# Mutating a minibinder against an ASCH domain protein

The target, an ASCH domain-containing protein from Nostocales: MKAISLWQPWASLIPLGMKQVETRHWSTRYKGDLLICSARRDNSSQETYFYEVVKPINPKLTYNDFPFGMAVAVVNLKNCLLMTNELISKQTSLEISLGLWEVGRYAWMFDNIRPIKPFEVIGRQGLFEVNFNG

The starting binder, 92 residues long: SKEELKKDLAFVKKFIKTMKIYIKQLKAKGKLDTARTFENDIKGLYDRVKNGETTMKEALRSIVAGLNPESKAEFIRFLPFLKEVMEDEEYQ

In silico complex, binder last:
Amino acid sequence: MKAISLWQPWASLIPLGMKQVETRHWSTRYKGDLLICSARRDNSSQETYFYEVVKPINPKLTYNDFPFGMAVAVVNLKNCLLMTNELISKQTSLEISLGLWEVGRYAWMFDNIRPIKPFEVIGRQGLFEVNFNG
Amino acid sequence: SKEELKKDLAFVKKFIKTMKIYIKQLKAKGKLDTARTFENDIKGLYDRVKNGETTMKEALRSIVAGLNPESKAEFIRFLPFLKEVMEDEEYQ
């Protein structure tokens, strides 16, 4: 299964239903099942972002409960769209606050988000392959 | 611990480098007061972490607490930018 790696807290916001779009400066033609993995990296900026952005929106969440270095969800990658002013204007305030939305970047649109029992994955840059039949 | 300090020093180097890039973008957008604020926030930061005067976690908390609403909004926008730059460099 194709996979991508995200830093926490962004990775776990997908199976929690808060985040449905990943924002990147690069795109893909791939469509279909995509394994969402959390990176092992845990630096001070990630906890800062959680408490300043995520915690106010969902006060029940706790940063230290997020899994690191694990697959956490399967999504359907529906489209990878070039960001235009029109596309950005259609996004919810929540989705805008959870990514980097600028004209010329790419919106990775997810649907059919399925939380999974977490398992360890060594993340790689870009799209990578994981032996999983979810 | 000595391992935590090493990790903080490596991170603060990348943070400062990336912040300098972001400050140039702020100046280009005419956000001069926020740019000056961020220049002051990173000034001497590496040495304060190196000397044990602060941890990077404590430094980030202090920076955020001192920002006015406009500068705080830009700092929050900087964090995804830092993430992307570091992800690209880490897997090179």

The target site includes aromatic residues (W7, W10, Y49), acidic ones (E22, E47, E52) and basic ones (R24, R41, R105). The binder meets it with helices 1, 4 and 5. Every structure and outcome here is a model's prediction, with no experiment behind it.

Each variant puts one mutation into the incumbent, the best binder so far, and is compared with it. The starting binder is the first incumbent.

## E87→D

Binder E87, in helix 5, rests against target W7. What happens when E87→D shortens the side chain but keeps its charge?

Predicted binding is about the same, and the mutation is not kept. D87 still touches W7 and adds a backbone hydrogen bond to target Q125, so the exact reach seems to matter little.

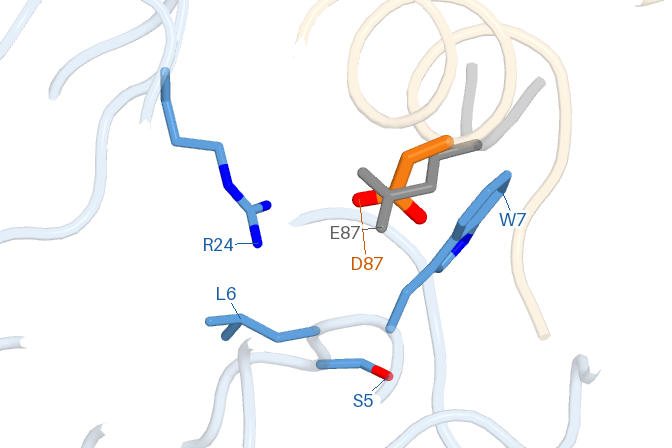
E87→D near target S5, L6, W7 and R24, with the old side chain gray, the new one orange and target residues blue. These views use one predicted model apiece and draw its polar contacts as dashes; the description keeps to bonds found in a majority of the models.

## E84→L

In helix 5, binder E84 lies against target H25, hydrogen-bonds to its side chain and backbone, and forms a salt bridge with target R105. How does the hydrophobic replacement E84→L fare?

It brings a predicted loss, so E84 stays. Leucine finds target L100 but gives up the links to H25 and R105. The new nonpolar contact probably cannot repay the loss of that polar network.

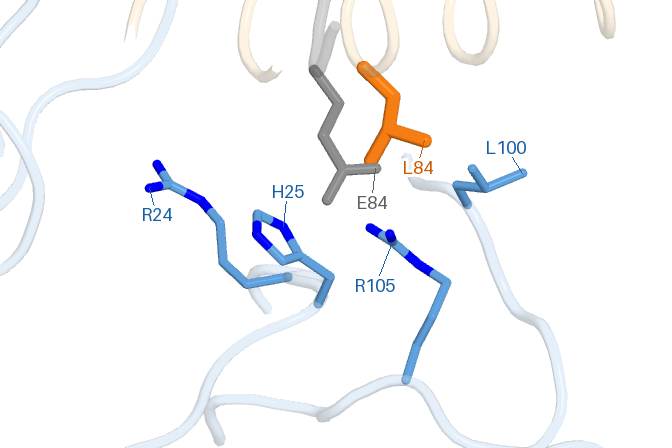
E84→L with target R24, H25, L100 and R105.

## E87→N

E87→N makes the helix 5 residue resting on target W7 both shorter and neutral. Does the model respond?

Hardly: predicted binding holds steady, and the incumbent remains. N87 hydrogen-bonds to W7 instead of packing against it. Together with the aspartate variant, this suggests that a polar residue serves here with or without a charge.

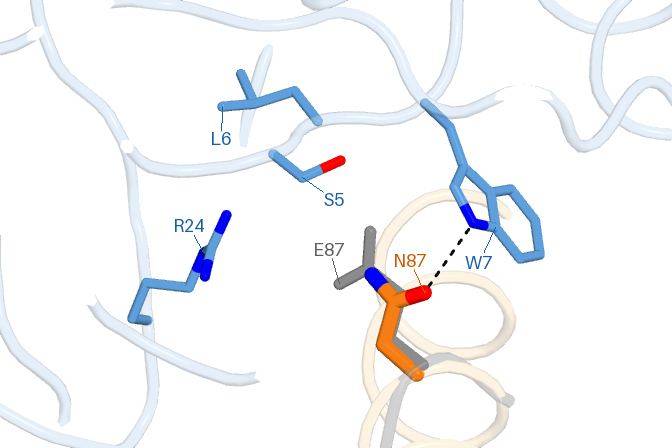
E87→N beside target S5, L6, W7 and R24.

## Y91→Q

Near the end of helix 5, binder Y91 lies against target loop residues R124 and Q125. What comes of trading its ring for an amide with Y91→Q?

The model sees no real difference, and Y91 is retained. Glutamine loses R124 but stays against Q125 and adds a backbone hydrogen bond to it, perhaps an even exchange.

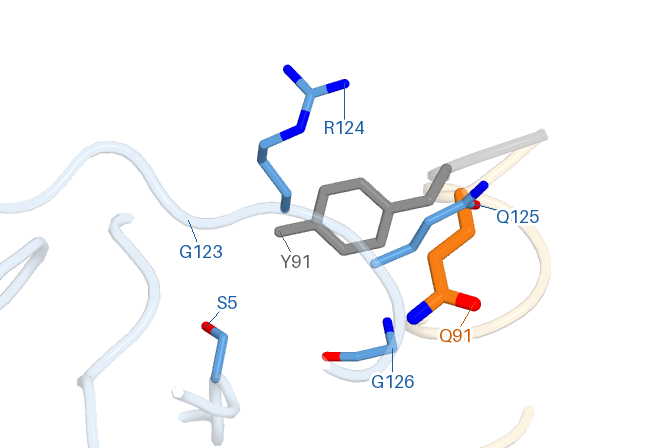
Y91→Q with target G123, R124, Q125 and G126.

## D88→Y

Binder D88, in helix 5, only grazes target H25 and Q125. What does a large aromatic side chain do here, in D88→Y?

Predicted binding is essentially unchanged, so the variant is set aside. Tyrosine merely brushes H25, and its extra bulk apparently finds no surface to settle on.

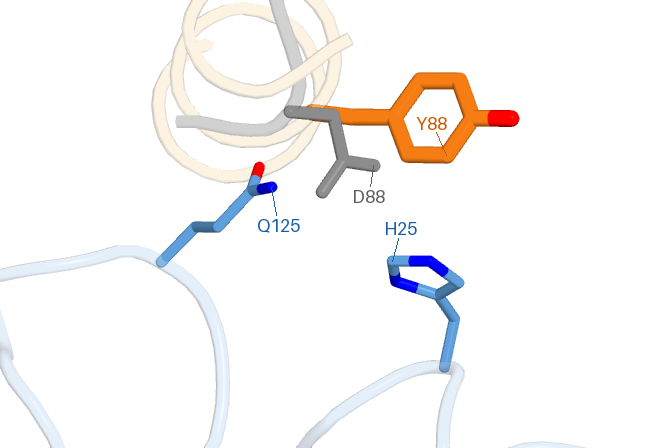
D88→Y near target H25 and Q125.

## F11→Y

From helix 1, binder F11 presses against target N43 and S45. How does adding a hydroxyl with F11→Y play out?

The result is a large predicted loss, and F11 stays. Y11 keeps the N43 contact and replaces packing on S45 with hydrogen bonds to that residue's side chain and backbone. The contacts alone do not explain so steep a fall. Possibly the site fits phenylalanine closely, and burying a hydroxyl costs more than its bonds return.

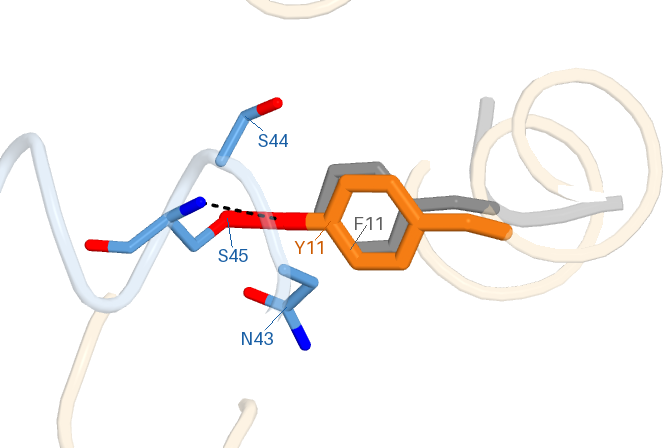
F11→Y against target N43, S44 and S45.

## K13→E

Binder K13, also in helix 1, has no lasting contact with the target. What follows from reversing its charge with K13→E?

The variant is about as likely to bind, by the model, and is not adopted. E13 makes no lasting contact either, so the target probably senses little of this charge.

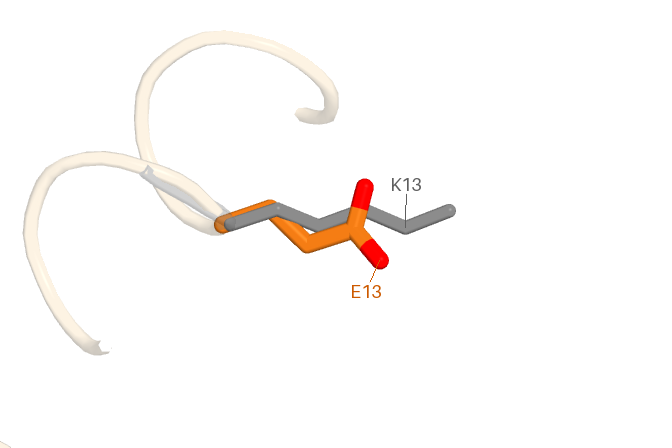
K13→E, with no target residue near enough to draw.

## F11→V

F11→V replaces the helix 1 ring that meets target N43 and S45 with a small, branched hydrophobic group. What does the model make of it?

Predicted binding is far weaker, and the mutation is rejected. The model cannot place this variant on the target with confidence, so there are no new contacts to read. With tyrosine also faring badly, the position seems to need both the size and the nonpolar character of phenylalanine.

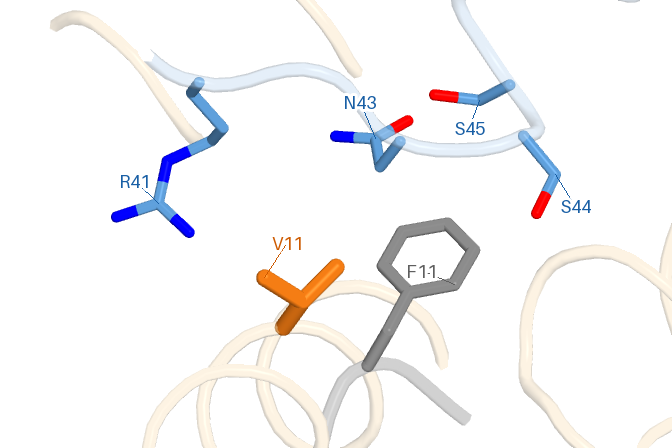
F11→V with target R41, N43, S44 and S45.

## D88→G

D88→G removes the helix 5 side chain that skims target H25 and Q125. Does that shift the prediction?

Predicted binding stays level, and the incumbent stands. G88 has no persistent target contact. Since neither enlarging nor removing the side chain matters much, it likely contributes little to the interface.

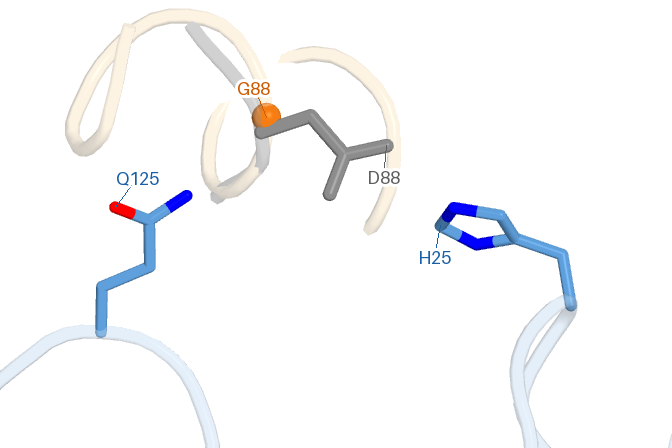
D88→G near target H25 and Q125.

## K83→F

Binder K83, in helix 5, lies against target W7 and W10 and forms a salt bridge with target E22, while sitting near the like charge of target R24. How does an uncharged ring fare here, in K83→F?

The mutation is predicted to diminish binding sharply and is dropped. F83 still touches both tryptophans and also reaches target N43, S45 and Q46, but the E22 salt bridge is gone. Binder P80 also loses target Y49, and binder E87 loses W7. The pocket probably needs a positive charge, and the ring may unsettle its neighbors too.

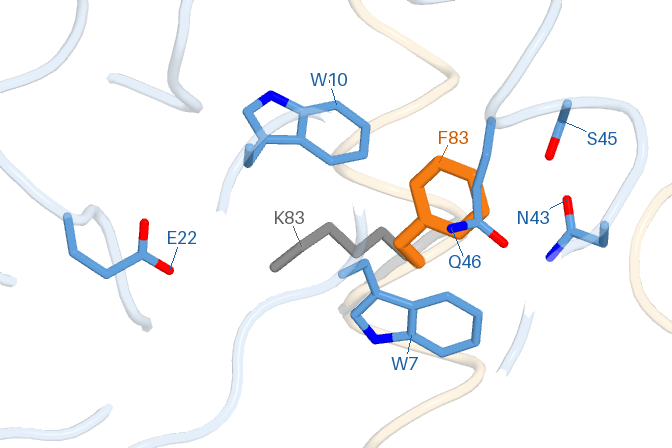
K83→F among target W7, W10, E22, N43, S45 and Q46.

## K57→M

In helix 4, binder K57 forms a salt bridge with target E47. What is the effect of K57→M, which is similar in length but uncharged?

There is no appreciable change in predicted binding, and K57 remains. Methionine lies against target S44 and E47, while binder M56 picks up S44 and binder L60 loses target S45. Either the salt bridge is worth little or the new packing offsets it.

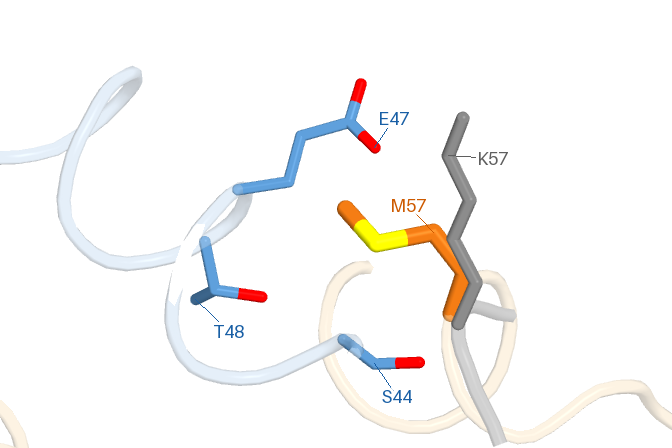
K57→M with target S44, E47 and T48.

## K57→H

K57→H puts an imidazole ring in place of the same helix 4 lysine, the partner of target E47. Where does this leave the design?

It ends up roughly even with the incumbent in predicted binding and is not carried forward. H57 rests on E47 and makes a backbone hydrogen bond to target S44. Both replacements suggest that this salt bridge is dispensable.

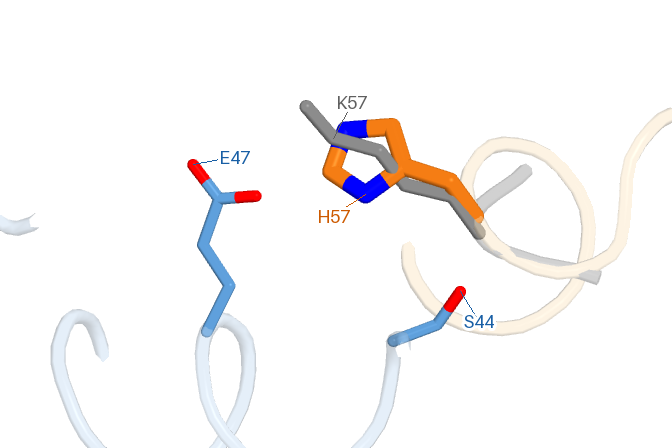
K57→H beside target S44 and E47.

## V64→A

Binder V64, in helix 4, touches target E52. What does trimming it with V64→A do?

Predicted binding barely moves, so V64 stays. Alanine still reaches E52, which suggests that valine's extra methyl groups add little.

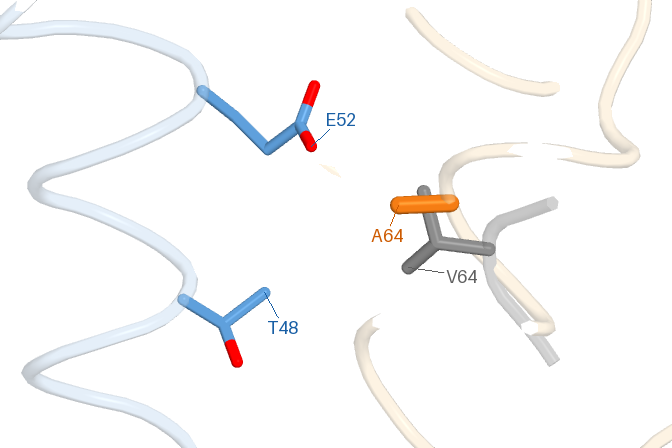
V64→A near target T48 and E52.

## K72→E

Binder K72, in helix 5, forms a salt bridge with target E52. How does the charge reversal K72→E turn out?

This variant is much less likely to bind, by the model, and is discarded. No reliable bound arrangement emerges. A likely cause is that an attraction becomes a repulsion between glutamates, although this variant cannot separate the lost salt bridge from the added clash of charges.

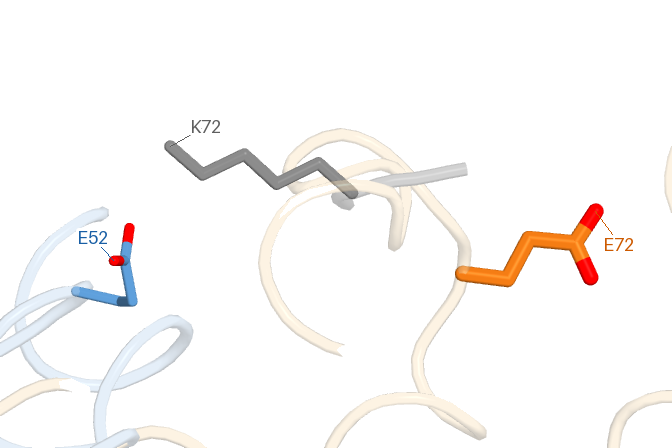
K72→E near target E52, with the variant overlaid on the incumbent's pose.

## K83→R

K83→R keeps the positive charge of the helix 5 residue that touches target W7 and W10, pairs with E22 and sits near R24. What does the broader guanidinium group do?

It yields a predicted gain, and this variant becomes the incumbent. R83 keeps both tryptophan contacts and the E22 salt bridge, despite lying near target K19 as well as R24. Binder P80 now also touches target W10 and G99. Arginine's flat, charged end plausibly suits aromatic rings and a carboxylate at once, whereas phenylalanine offers no charge.

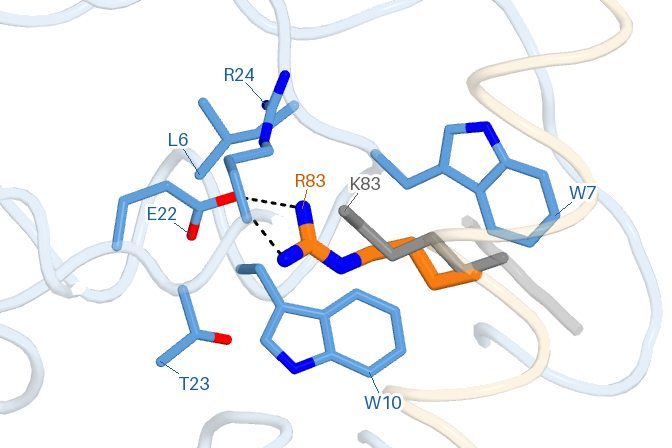
K83→R with target W7, W10, E22 and R24.

## R77→Q

Binder R77, in helix 5, pairs with target E102 in the starting complex but has no stable target contact in the new incumbent. What happens with the neutral replacement R77→Q?

Predicted binding is much the same, and the incumbent keeps R77. Glutamine only skirts target I96, S97, G99 and L100. The E102 pairing seems too intermittent to count for much.

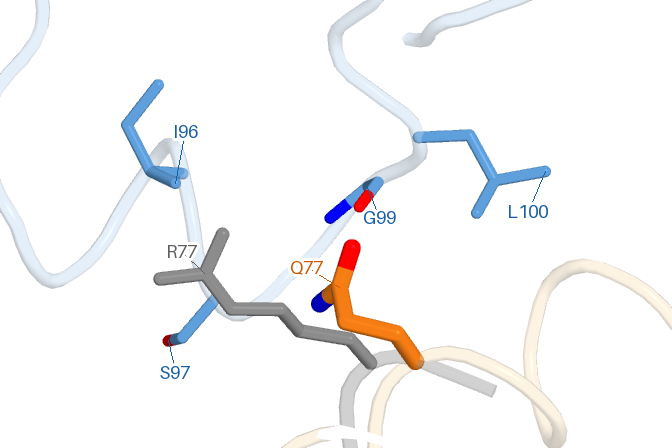
R77→Q near target I96, S97, G99 and L100.

## P80→N

Binder P80, in helix 5, sits against target W10, Y49 and G99. How does P80→N, which exchanges the rigid ring for a polar amide, affect the design?

It is predicted to boost binding, and the variant takes over as incumbent, carrying R83 with it. N80 gives up Y49 but hydrogen-bonds to target W10 and the backbones of S97 and G99, while packing against W10, G99 and L100. Binder I76 also gains target S97. The amide probably satisfies polar groups that proline's side chain cannot, and removing proline may ease the helix as well.

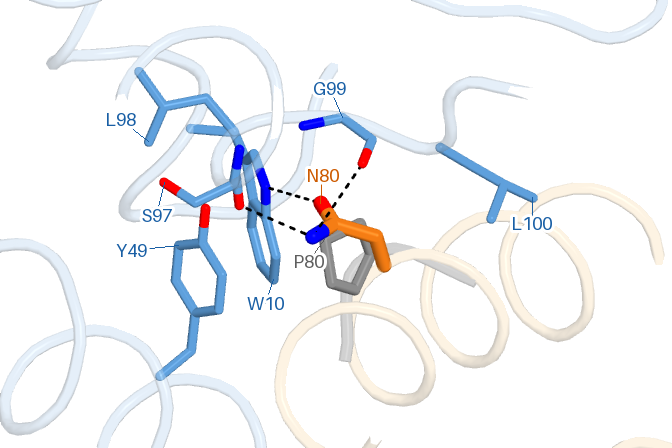
P80→N among target W10, Y49, S97, G99 and L100.

## Y91→W

Y91→W enlarges the helix 5 ring that lies on target R124 and Q125. What difference does the added surface make?

Very little in predicted binding, so Y91 stays. Tryptophan keeps both contacts and extends to target G123. As glutamine also does about as well, this loop appears tolerant of different side chains.

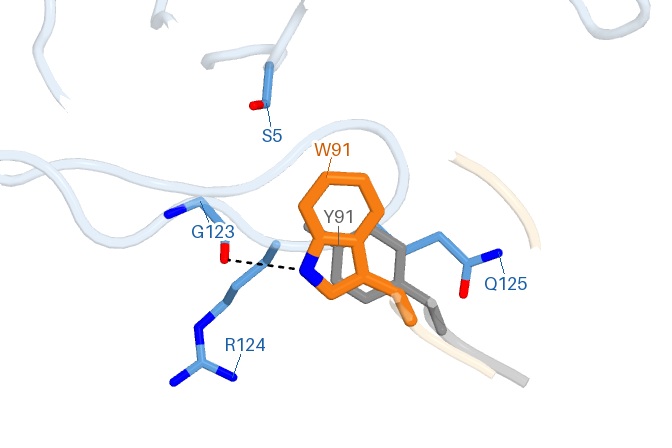
Y91→W with target G123, R124 and Q125.

## The resulting design

The best design overall carries K83→R and P80→N: SKEELKKDLAFVKKFIKTMKIYIKQLKAKGKLDTARTFENDIKGLYDRVKNGETTMKEALRSIVAGLNPESKAEFIRFLNFLREVMEDEEYQ

Its predicted binding is far stronger than the starting binder's, and the model is confident in its interface.

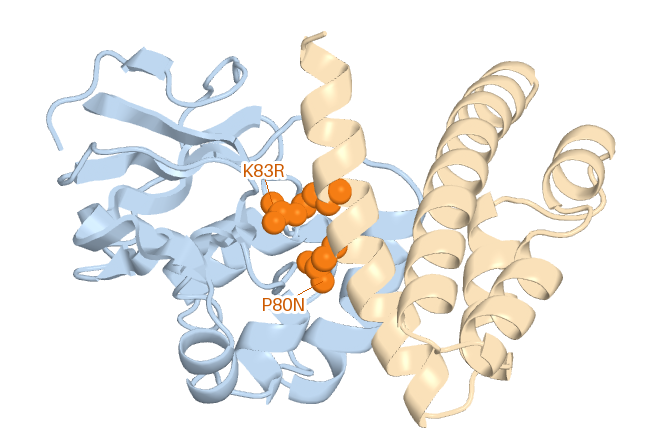
The whole final complex, with the target pale blue, the binder pale orange and the side chains that differ from the start shown as orange spheres.

## What this target wants from a binder

The predictions favor an interface centered on binder helix 5. Position 83 does best with arginine, which lies against target W7 and W10 while pairing with E22. Position 80 prefers asparagine to proline, with hydrogen bonds to target W10 and the backbones of S97 and G99. Glutamate at 84 engages target H25 and R105, and lysine at 72 complements target E52. From helix 1, phenylalanine at 11 is favored against target N43 and S45.

Binder positions 13, 57, 64, 77, 87, 88 and 91 tolerate the replacements tried, without a clear predicted gain.

The model argues against an acid at 72, tyrosine or valine at 11, and hydrophobic replacements for the charged residues at 83 and 84. Extra contacts alone are a poor guide: the predictions favor side chains whose charge, shape and hydrogen bonding all match the target surface they face.